Student: Which surface of the target, a HigA2-like helix-turn-helix domain-containing protein, does this nanobody cover?

The target sequence is: MSDEIYGSVWDALADTEQEAANLKARSALLFEIRKAVQGWGLSQEGAAKRLGLTRPRTNDLLRGKLAKFSLDALVNIAAAARLEIEIRVKDAA

The starting binder is: QVQLVESGGGLVQPGGSLRLSCVASGFLSDLSIINWFRQAPGKEREFVAGVIILKDKTYYADSVKGRFTVSRDDAKNTVYLQMNSLKPEDTGVYYCKRIDAFLNEELWGQGTQVTVSS

Here is the predicted structure of the unmutated complex.
């Protein structure tokens, strides 16, 4: 009897399809940024310096505080992390 | 690796109160939903209450509205279930369940027993 309140987790997290699509895109990008940063093996301070972010902002990033990051911000942070973004789009079913 | 641990269950008289805790060890994103479920002997596990972390939005089964409250302490990675005006029909094992869209994961705690009886 889990999830009977909502048809999918995204229905619970977003009020509209547009909001859901935005959250999914930001989540995917944050996931890759966090993975790259963790792979550096640096302290939080070291990661912050390398990303050009404050320590609190870096902590928010690493803790998955997606609400605090716009898509624009994540694109810029990905660039600071030397990540190359490729975008693939397909028709929704 | 995230683990969920429930605590705070016990034996209480009708009309009494208990506060349950669900503590997550490890990473907990704001794309998480934390739900409380309960299961009485011989019955199916049923939804009780929950919170959508991203929206700070709580929601409740009709049977507990006005009596139960979900809250949280982000510093401690803890979600609470405050249970007031307890009734014998609230008896059961209470489980917390975490659904995390960021990690695409679903986890259950092991449960804590709540017994409401004279």
């Amino acid at each position: 009897m889990s999830d009977e309140i909502y048809g999918s987790v995204w229905d619970a997290l977003a009020d509209t399809e547009q909001e859901a699509a935005n959250l999914k895109a930001r989540s995917a990008l944050l996931f890759e940024i966090r993975k790259a940063v963790q792979g550096w093996g640096l302290s939080q301070e070291g990661a912050a310096k390398r990303l050009g972010l404050t320590r609190p902002r870096t902590n928010d990033l690493l803790r998955g505080k997606l609400a605090k990051f716009s898509l624009d911000a994540l694109v810029n942070i990905a660039a600071a992390a030397r990540l190359e973004i490729e975008i693939r789009v397909k028709d929704a079913a | 690796q995230v683990q969920l641990v429930e605590s705070g269950g016990g034996l209480v008289q009708p009309g009494g109160s208990l506060r349950l805790s669900c503590v997550a060890s490890g990473f907990l994103s704001d794309l998480s939903i934390i739900n409380w479920f309960r299961q009485a002997p011989g019955k199916e596990r049923e939804f009780v209450a929950g919170v959508i972390i991203l929206k700070d939005k709580t929601y409740y089964a009709d049977s507990v509205k006005g009596r139960f409250t979900v809250s949280r302490d982000d510093a401690k990675n803890t979600v609470y279930l405050q249970m007031n005006s307890l009734k014998p029909e609230d008896t059961g094992v209470y489980y917390c369940k975490r659904i995390d869209a960021f990690l695409n994961e679903e986890l259950w705690g092991q449960g804590t027993q709540v017994t409401v009886s004279s």

Tutor: It covers the acidic N-terminal stretch, a helical patch including Val9, Trp10, Leu13, Leu30 and Phe31, and the turn from Arg63 to Ala67. Numbering runs sequentially along each chain, without an antibody scheme. All structures and outcomes here are computed predictions, plausible but unverified. Each mutant is compared with the parent sequence, the best binder so far.

Student: The binder's Asp30 hydrogen-bonds to the target backbone at Gly64, Leu66 and Ala67, while Phe102 lies against target Leu30, Phe31 and Arg34. Are tyrosine in place of Asp30 and histidine in place of Phe102 likely to make it stickier?

Tutor: No, likely less sticky. Tyrosine keeps only a contact with target Lys65. Histidine hydrogen-bonds to target Ser27 but leaves Leu30 and Arg34. Either loss could be responsible.

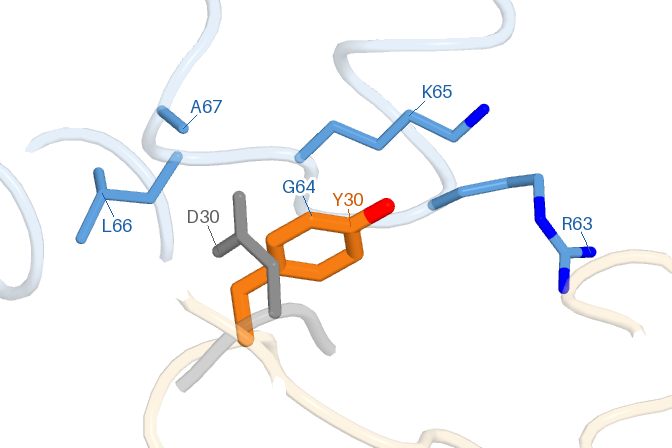
Tyrosine replaces Asp30 near target Gly64 to Ala67, with the old side chain gray, the new orange and the target blue. The close-ups each come from a single predicted structure, whose polar contacts are dashed; the text counts only contacts that most of the models share.

Student: Leu31 touches target Leu13 and Leu66, and Glu106 sits near the like-charged target Asp3. Could valine in place of Leu31, with aspartate in place of Glu106, weaken the interaction?

Tutor: Yes, it likely weakens it. Valine reaches both leucines, though perhaps less snugly, and aspartate has no lasting contact. The binder's Phe102 also loses target Arg34.

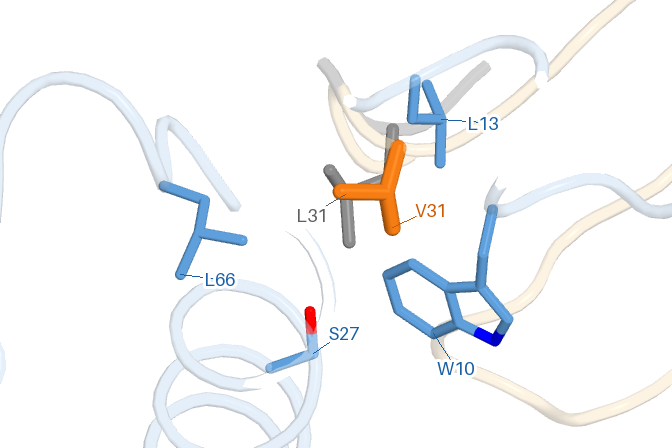
Valine replaces Leu31 near target Leu13 and Leu66.

Student: Tyr59, in CDR2, rests on target Ile5 and Tyr6. Does arginine in place of Tyr59 compromise recognition?

Tutor: No, predicted recognition improves, and this becomes the parent sequence. Arginine keeps both contacts and adds a salt bridge to target Asp3, while the binder's Lys55 gains one to Glu19. Positive charge probably suits this acidic region.

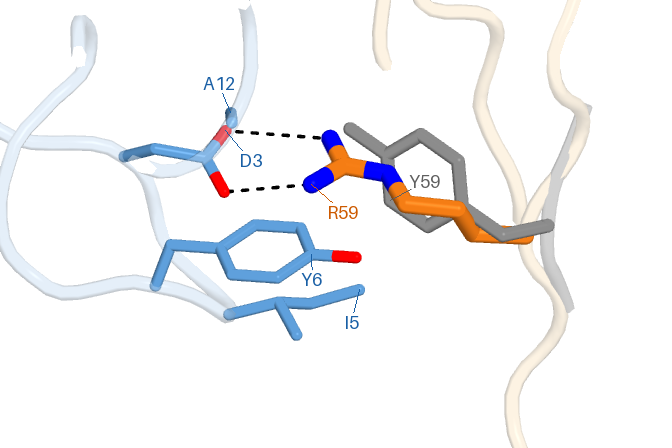
Arginine replaces Tyr59 beside target Asp3, Ile5 and Tyr6.

Student: Asn35 hydrogen-bonds to target Glu4, and Asp100 grazes target Met1. Are glutamine in place of Asn35 and glutamate in place of Asp100 likely to make the binder stickier?

Tutor: No, likely less sticky. Neither longer side chain finds a steady partner, the binder shifts, and its Lys55 loses target Glu19. The hydrogen bond may depend on asparagine's shorter reach.

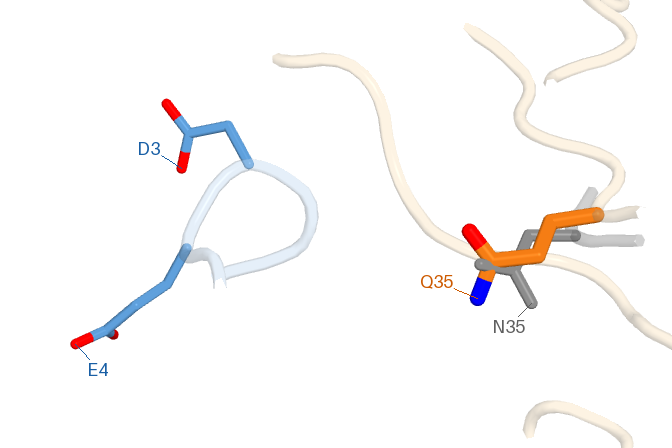
Glutamine replaces Asn35 near target Asp3 and Glu4.

Student: Ser29 touches target Gly64, and Phe102 meets target Leu30, Phe31, Arg34 and Gly64. Could asparagine in place of Ser29, with leucine in place of Phe102, weaken the interaction?

Tutor: Unlikely; it should strengthen it, and both mutations enter the parent sequence. Asparagine stays on Gly64. Leucine trades Gly64 for target Ser27, and the binder's Leu103 now reaches Phe31. The loop may settle better against that helix, though this pair cannot apportion credit.

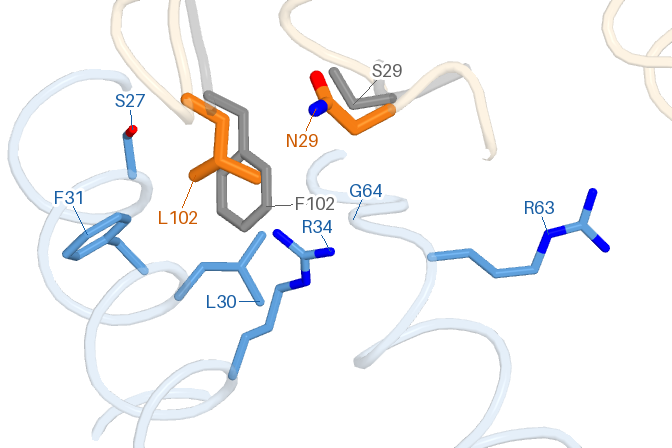
Leucine replaces Phe102 and asparagine replaces Ser29, near target Leu30, Phe31, Arg34 and Gly64.

Student: Asp30 still grips the target's turn, while Glu105 only brushes target Met1. Does asparagine in place of Asp30, with isoleucine in place of Glu105, compromise recognition?

Tutor: Yes, predicted recognition is badly compromised. Asparagine keeps the hydrogen bonds, losing only its packing against target Leu66, and isoleucine remains peripheral. A charged carboxylate may accept backbone hydrogen bonds better, but the contacts hardly explain so large a drop.

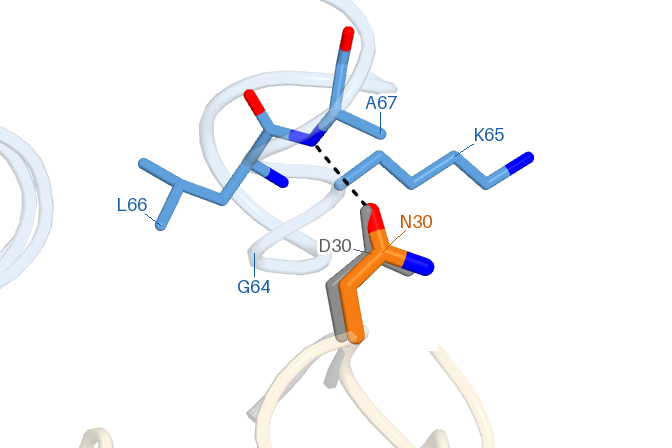
Asparagine replaces Asp30 beside target Gly64 to Ala67.

Student: Leu31 now nestles among target Trp10, Leu13, Ser27 and Leu66. Are phenylalanine in place of Leu31 and methionine in place of the peripheral Glu105 likely to make the binder stickier?

Tutor: No, likely far less sticky. The ring swaps target Leu13 for Leu30, while the binder's Leu102 loses Ser27 and Leu30, which suggests crowding. Methionine makes no stable contact, and losing the glutamate could also matter.

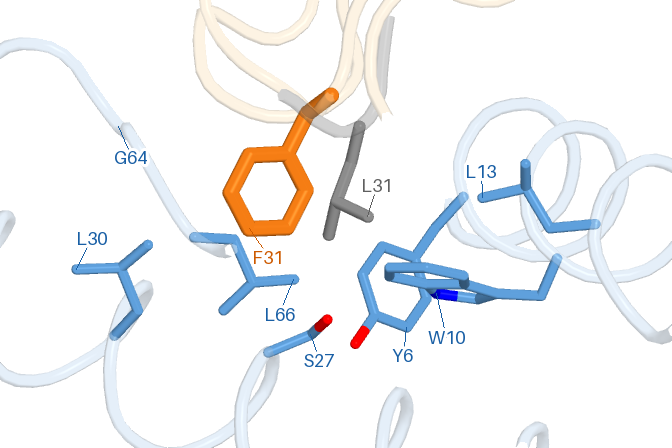
Phenylalanine replaces Leu31 among target Trp10, Leu13, Leu30 and Leu66.

Student: Leu54 contacts target Leu23 and Ala67, and Asp100 skims target Met1. Could tyrosine in place of Leu54, with serine in place of Asp100, weaken the interaction?

Tutor: Yes, it likely weakens it greatly. Both keep their partners, but the binder's Ile33, Leu102 and Leu103 each lose a contact. Tyrosine's bulk might displace the binder, or aspartate might support CDR3's shape.

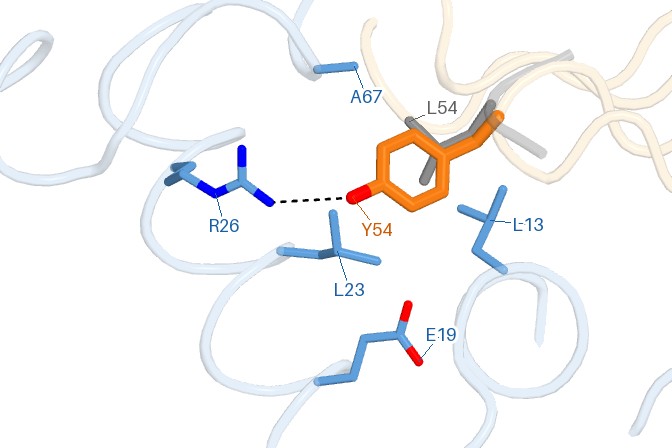
Tyrosine replaces Leu54 near target Leu23 and Ala67.

Student: Leu102 covers target Ser27, Leu30, Phe31 and Arg34. Does restoring phenylalanine in place of Leu102 compromise recognition?

Tutor: Yes, predicted recognition is compromised. The ring touches the same residues, but the binder's Leu31 loses target Ser27. This lone mutation shows that leucine is preferred, probably because it leaves its neighbor room.

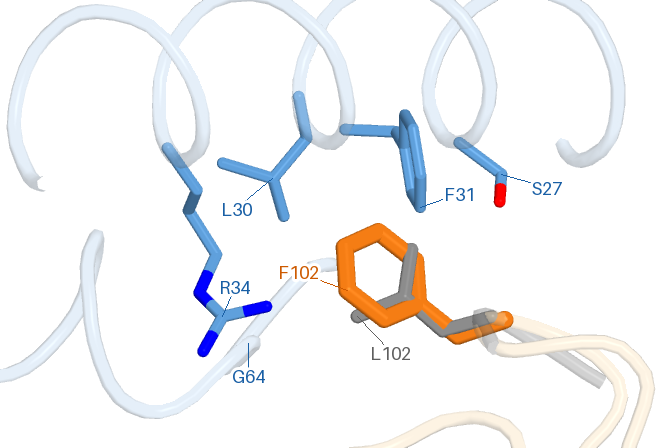
Phenylalanine replaces Leu102 against target Ser27, Leu30, Phe31 and Arg34.

Student: Arg59 pairs with target Asp3, and Ala101 sits on target Val9 and Trp10. Are serine in place of Arg59 and valine in place of Ala101 likely to make the binder stickier?

Tutor: No, likely less sticky. Serine gives up the salt bridge and the packing on target Ile5 and Tyr6, a plausible cause. Valine picks up target Leu13, but the binder's Leu31 loses it.

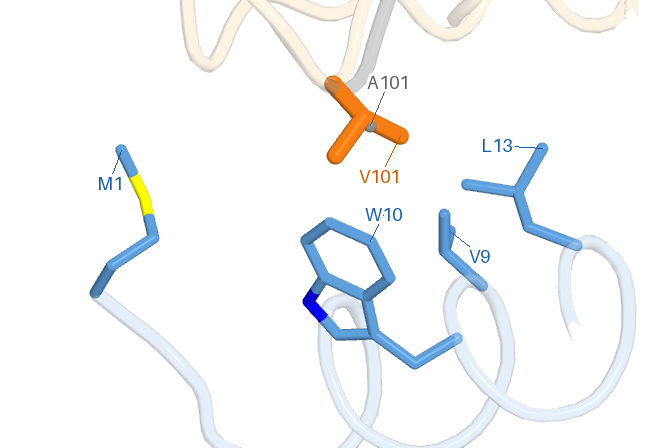
Valine replaces Ala101 near target Val9, Trp10 and Leu13.

Student: Asp30 bonds to the target's turn, and Ile33 touches target Leu13. Could phenylalanine in place of Asp30, with leucine in place of Ile33, weaken the interaction?

Tutor: Yes, it likely weakens it severely. No reliable binding arrangement emerges, so new contacts cannot be read. Phenylalanine cannot supply aspartate's side-chain hydrogen bonds, though leucine may contribute too.

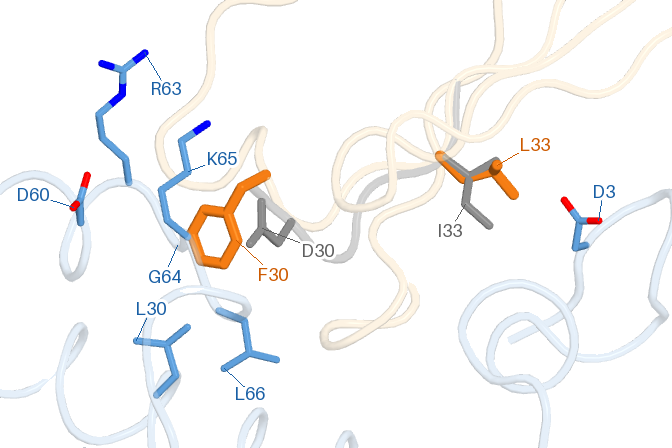
The mutant with Phe30 and Leu33 is laid onto the parent's pose near target Arg63 to Leu66.

Student: Lys97 forms a salt bridge with target Glu4, and Ala101 meets target Val9 and Trp10. Does tyrosine in place of both Lys97 and Ala101 compromise recognition?

Tutor: Yes, predicted recognition suffers heavily. Tyr97 loses the bridge and just grazes target Ser2. Tyr101 exchanges Trp10 for Leu13, and the binder's Leu31, Ile52 and Ile99 shed contacts. Lost charge and added bulk may both hurt.

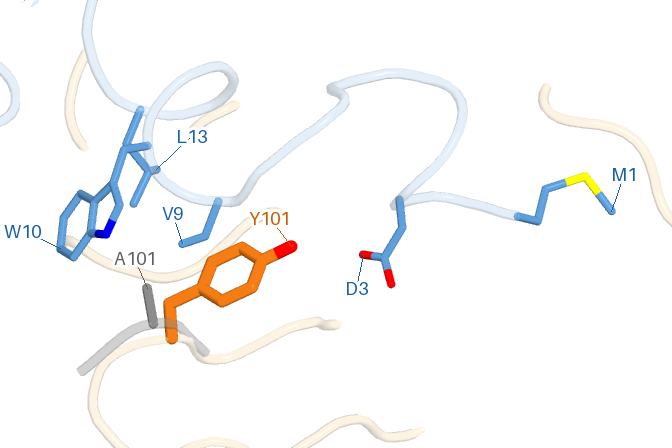
Tyrosine replaces Ala101 near target Val9, Trp10 and Leu13.

Student: Asn29 lies against target Gly64. Is leucine in place of Asn29 likely to make the binder stickier?

Tutor: No, likely much less sticky. Leucine moves to target Arg63, and the binder's Asp30, Leu31 and Ile33 each lose a contact. A hydrophobic side chain at this exposed turn seems to unsettle CDR1.

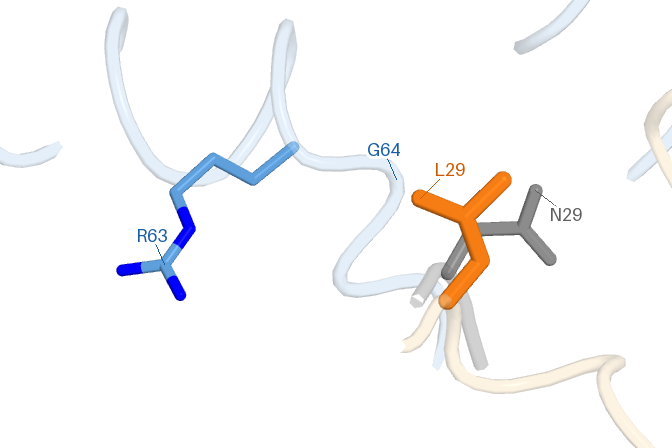
Leucine replaces Asn29 near target Arg63 and Gly64.

Student: Leu102 spans the target helix from Ser27 to Arg34, and Leu103 touches target Phe31. Could asparagine in place of Leu102, with tryptophan in place of Leu103, weaken the interaction?

Tutor: Yes, it likely weakens it sharply. Asparagine hydrogen-bonds to Ser27 but abandons Leu30, Phe31 and Arg34, while tryptophan touches Phe31 and Arg34. As with histidine, a polar bond seems a poor trade for hydrophobic packing, although tryptophan could share the blame.

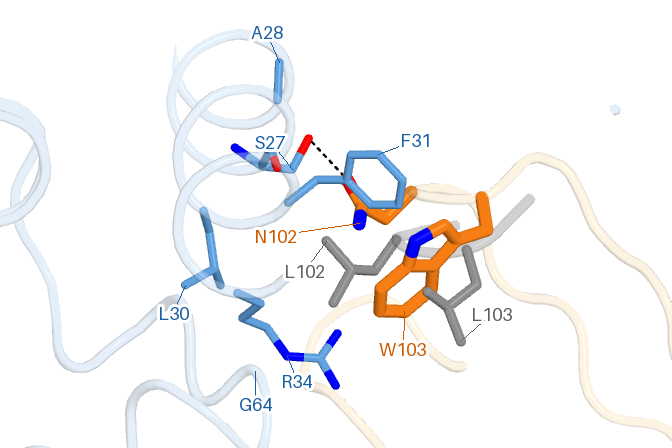
Asparagine replaces Leu102 and tryptophan replaces Leu103, near target Ser27, Phe31 and Arg34.

Student: Back at target Gly64, does glutamine in place of Asn29 compromise recognition?

Tutor: Yes, predicted recognition is compromised, though less than with leucine. Glutamine still touches Gly64, so the contacts don't explain it; the shorter amide may simply fit better.

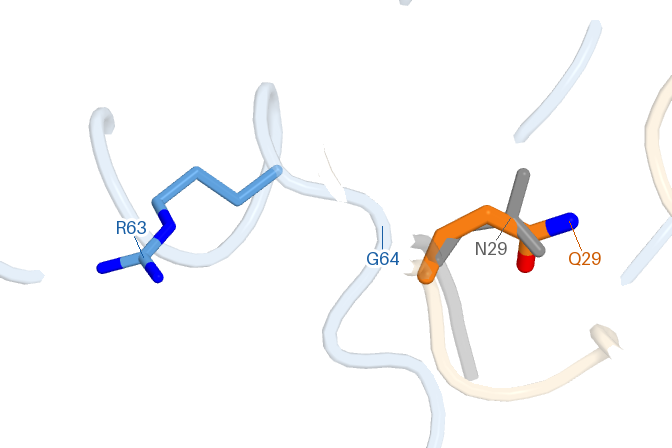
Glutamine replaces Asn29 beside target Arg63 and Gly64.

Student: Asn104 rests on target Met1. Is lysine in place of Asn104 likely to make the binder stickier?

Tutor: No, likely about unchanged, so the parent sequence stays. Lysine only brushes Met1 and finds no acidic partner.

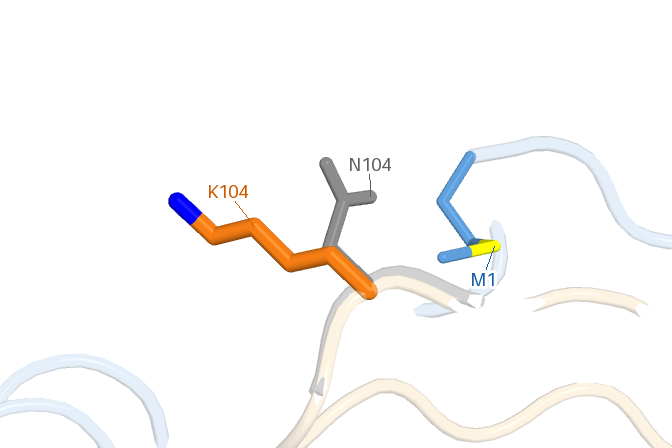
Lysine replaces Asn104 near target Met1.

Student: Leu103 touches target Phe31, and Asn104 target Met1. Could valine in place of Leu103, together with lysine in place of Asn104, weaken the interaction?

Tutor: Unlikely; it should strengthen it, and both join the parent sequence. Each keeps its partner, while the binder's Lys57 gains a hydrogen bond to target Tyr6 and its Leu31 loses Leu13. Since lysine alone changes little, valine appears responsible, at least alongside lysine, perhaps by steadying the loop.

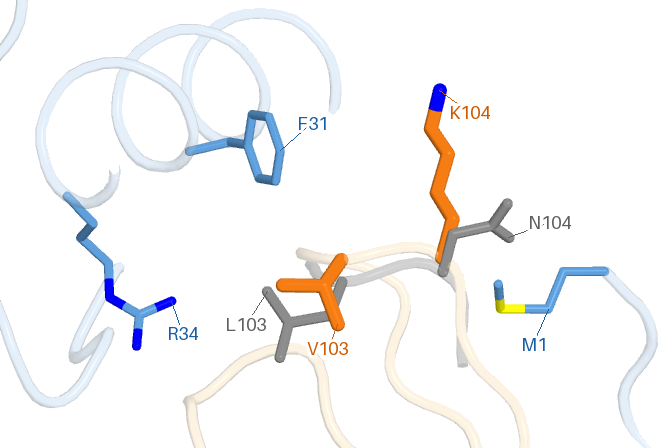
Valine replaces Leu103 and lysine replaces Asn104, near target Met1, Phe31 and Arg34.

Student: Leu31 now contacts target Ser27 and Leu66, and Glu106 touches target Met1. Does phenylalanine in place of Leu31, with tyrosine in place of Glu106, compromise recognition?

Tutor: Yes, predicted recognition is severely compromised, and the binder has no trustworthy placement. Phenylalanine may again be too large, though it is never tried alone.

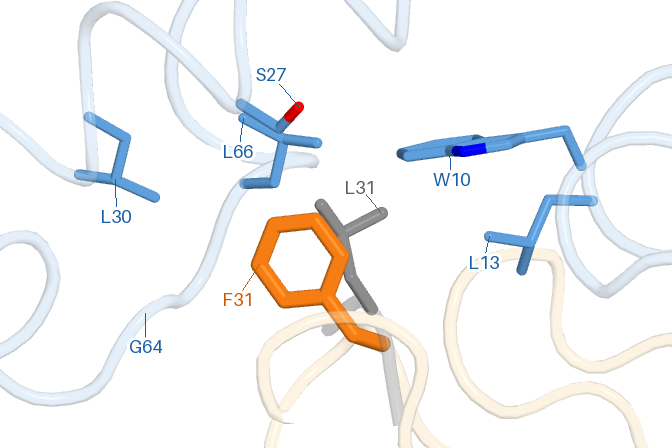
Phenylalanine replaces Leu31 near target Ser27, Leu30 and Leu66.

Student: Leu28 has only a glancing contact with target Arg63. Is aspartate in place of Leu28 likely to make the binder stickier?

Tutor: No, likely less sticky, despite a new salt bridge to Arg63 and a backbone hydrogen bond to target Lys65. Those contacts don't explain the decline; leucine may help shape CDR1.

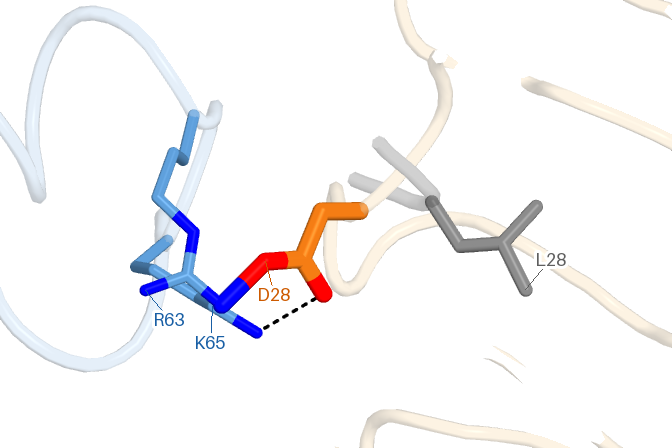
Aspartate replaces Leu28 near target Arg63 and Lys65.

Student: Which design comes out best overall?

Tutor: The one carrying Asn29, Arg59, Leu102, Val103 and Lys104. It is predicted to bind far better than the starting binder, with a confidently modelled interface.

Its sequence is: QVQLVESGGGLVQPGGSLRLSCVASGFLNDLSIINWFRQAPGKEREFVAGVIILKDKTRYADSVKGRFTVSRDDAKNTVYLQMNSLKPEDTGVYYCKRIDALVKEELWGQGTQVTVSS

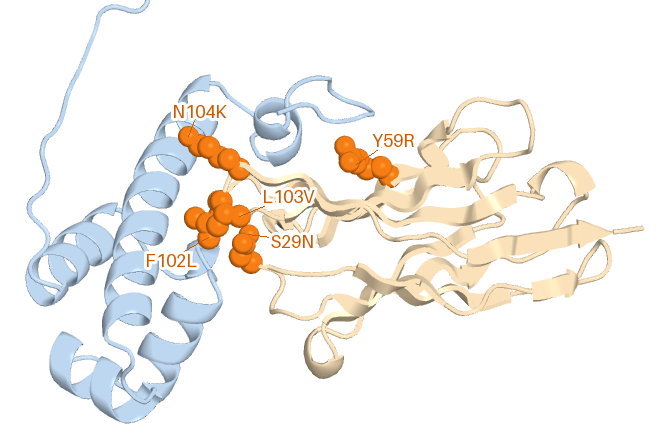
The final complex shows the target in pale blue, the binder in pale orange and the changed side chains as orange spheres.

Student: So what does this target want from a binder?

Tutor: The predictions favor positive charges facing its acids: binder Arg59 for target Asp3, Lys97 for Glu4, and Lys55 for Asp15 and Glu19. At the target's turn, they favor binder Asp30 bonding to the backbone, with a compact polar Asn29 beside it. On the helices, they favor modest aliphatic side chains: binder Leu31, Leu54, Ala101, Val103 and especially Leu102, against target Leu30 and Phe31.

They argue against aromatic rings at those aliphatic positions, polar residues at binder position 102, and replacing Asp30, though much of that evidence comes from paired mutations. Extra charge is no guarantee either, as even a new salt bridge can accompany weaker predicted binding.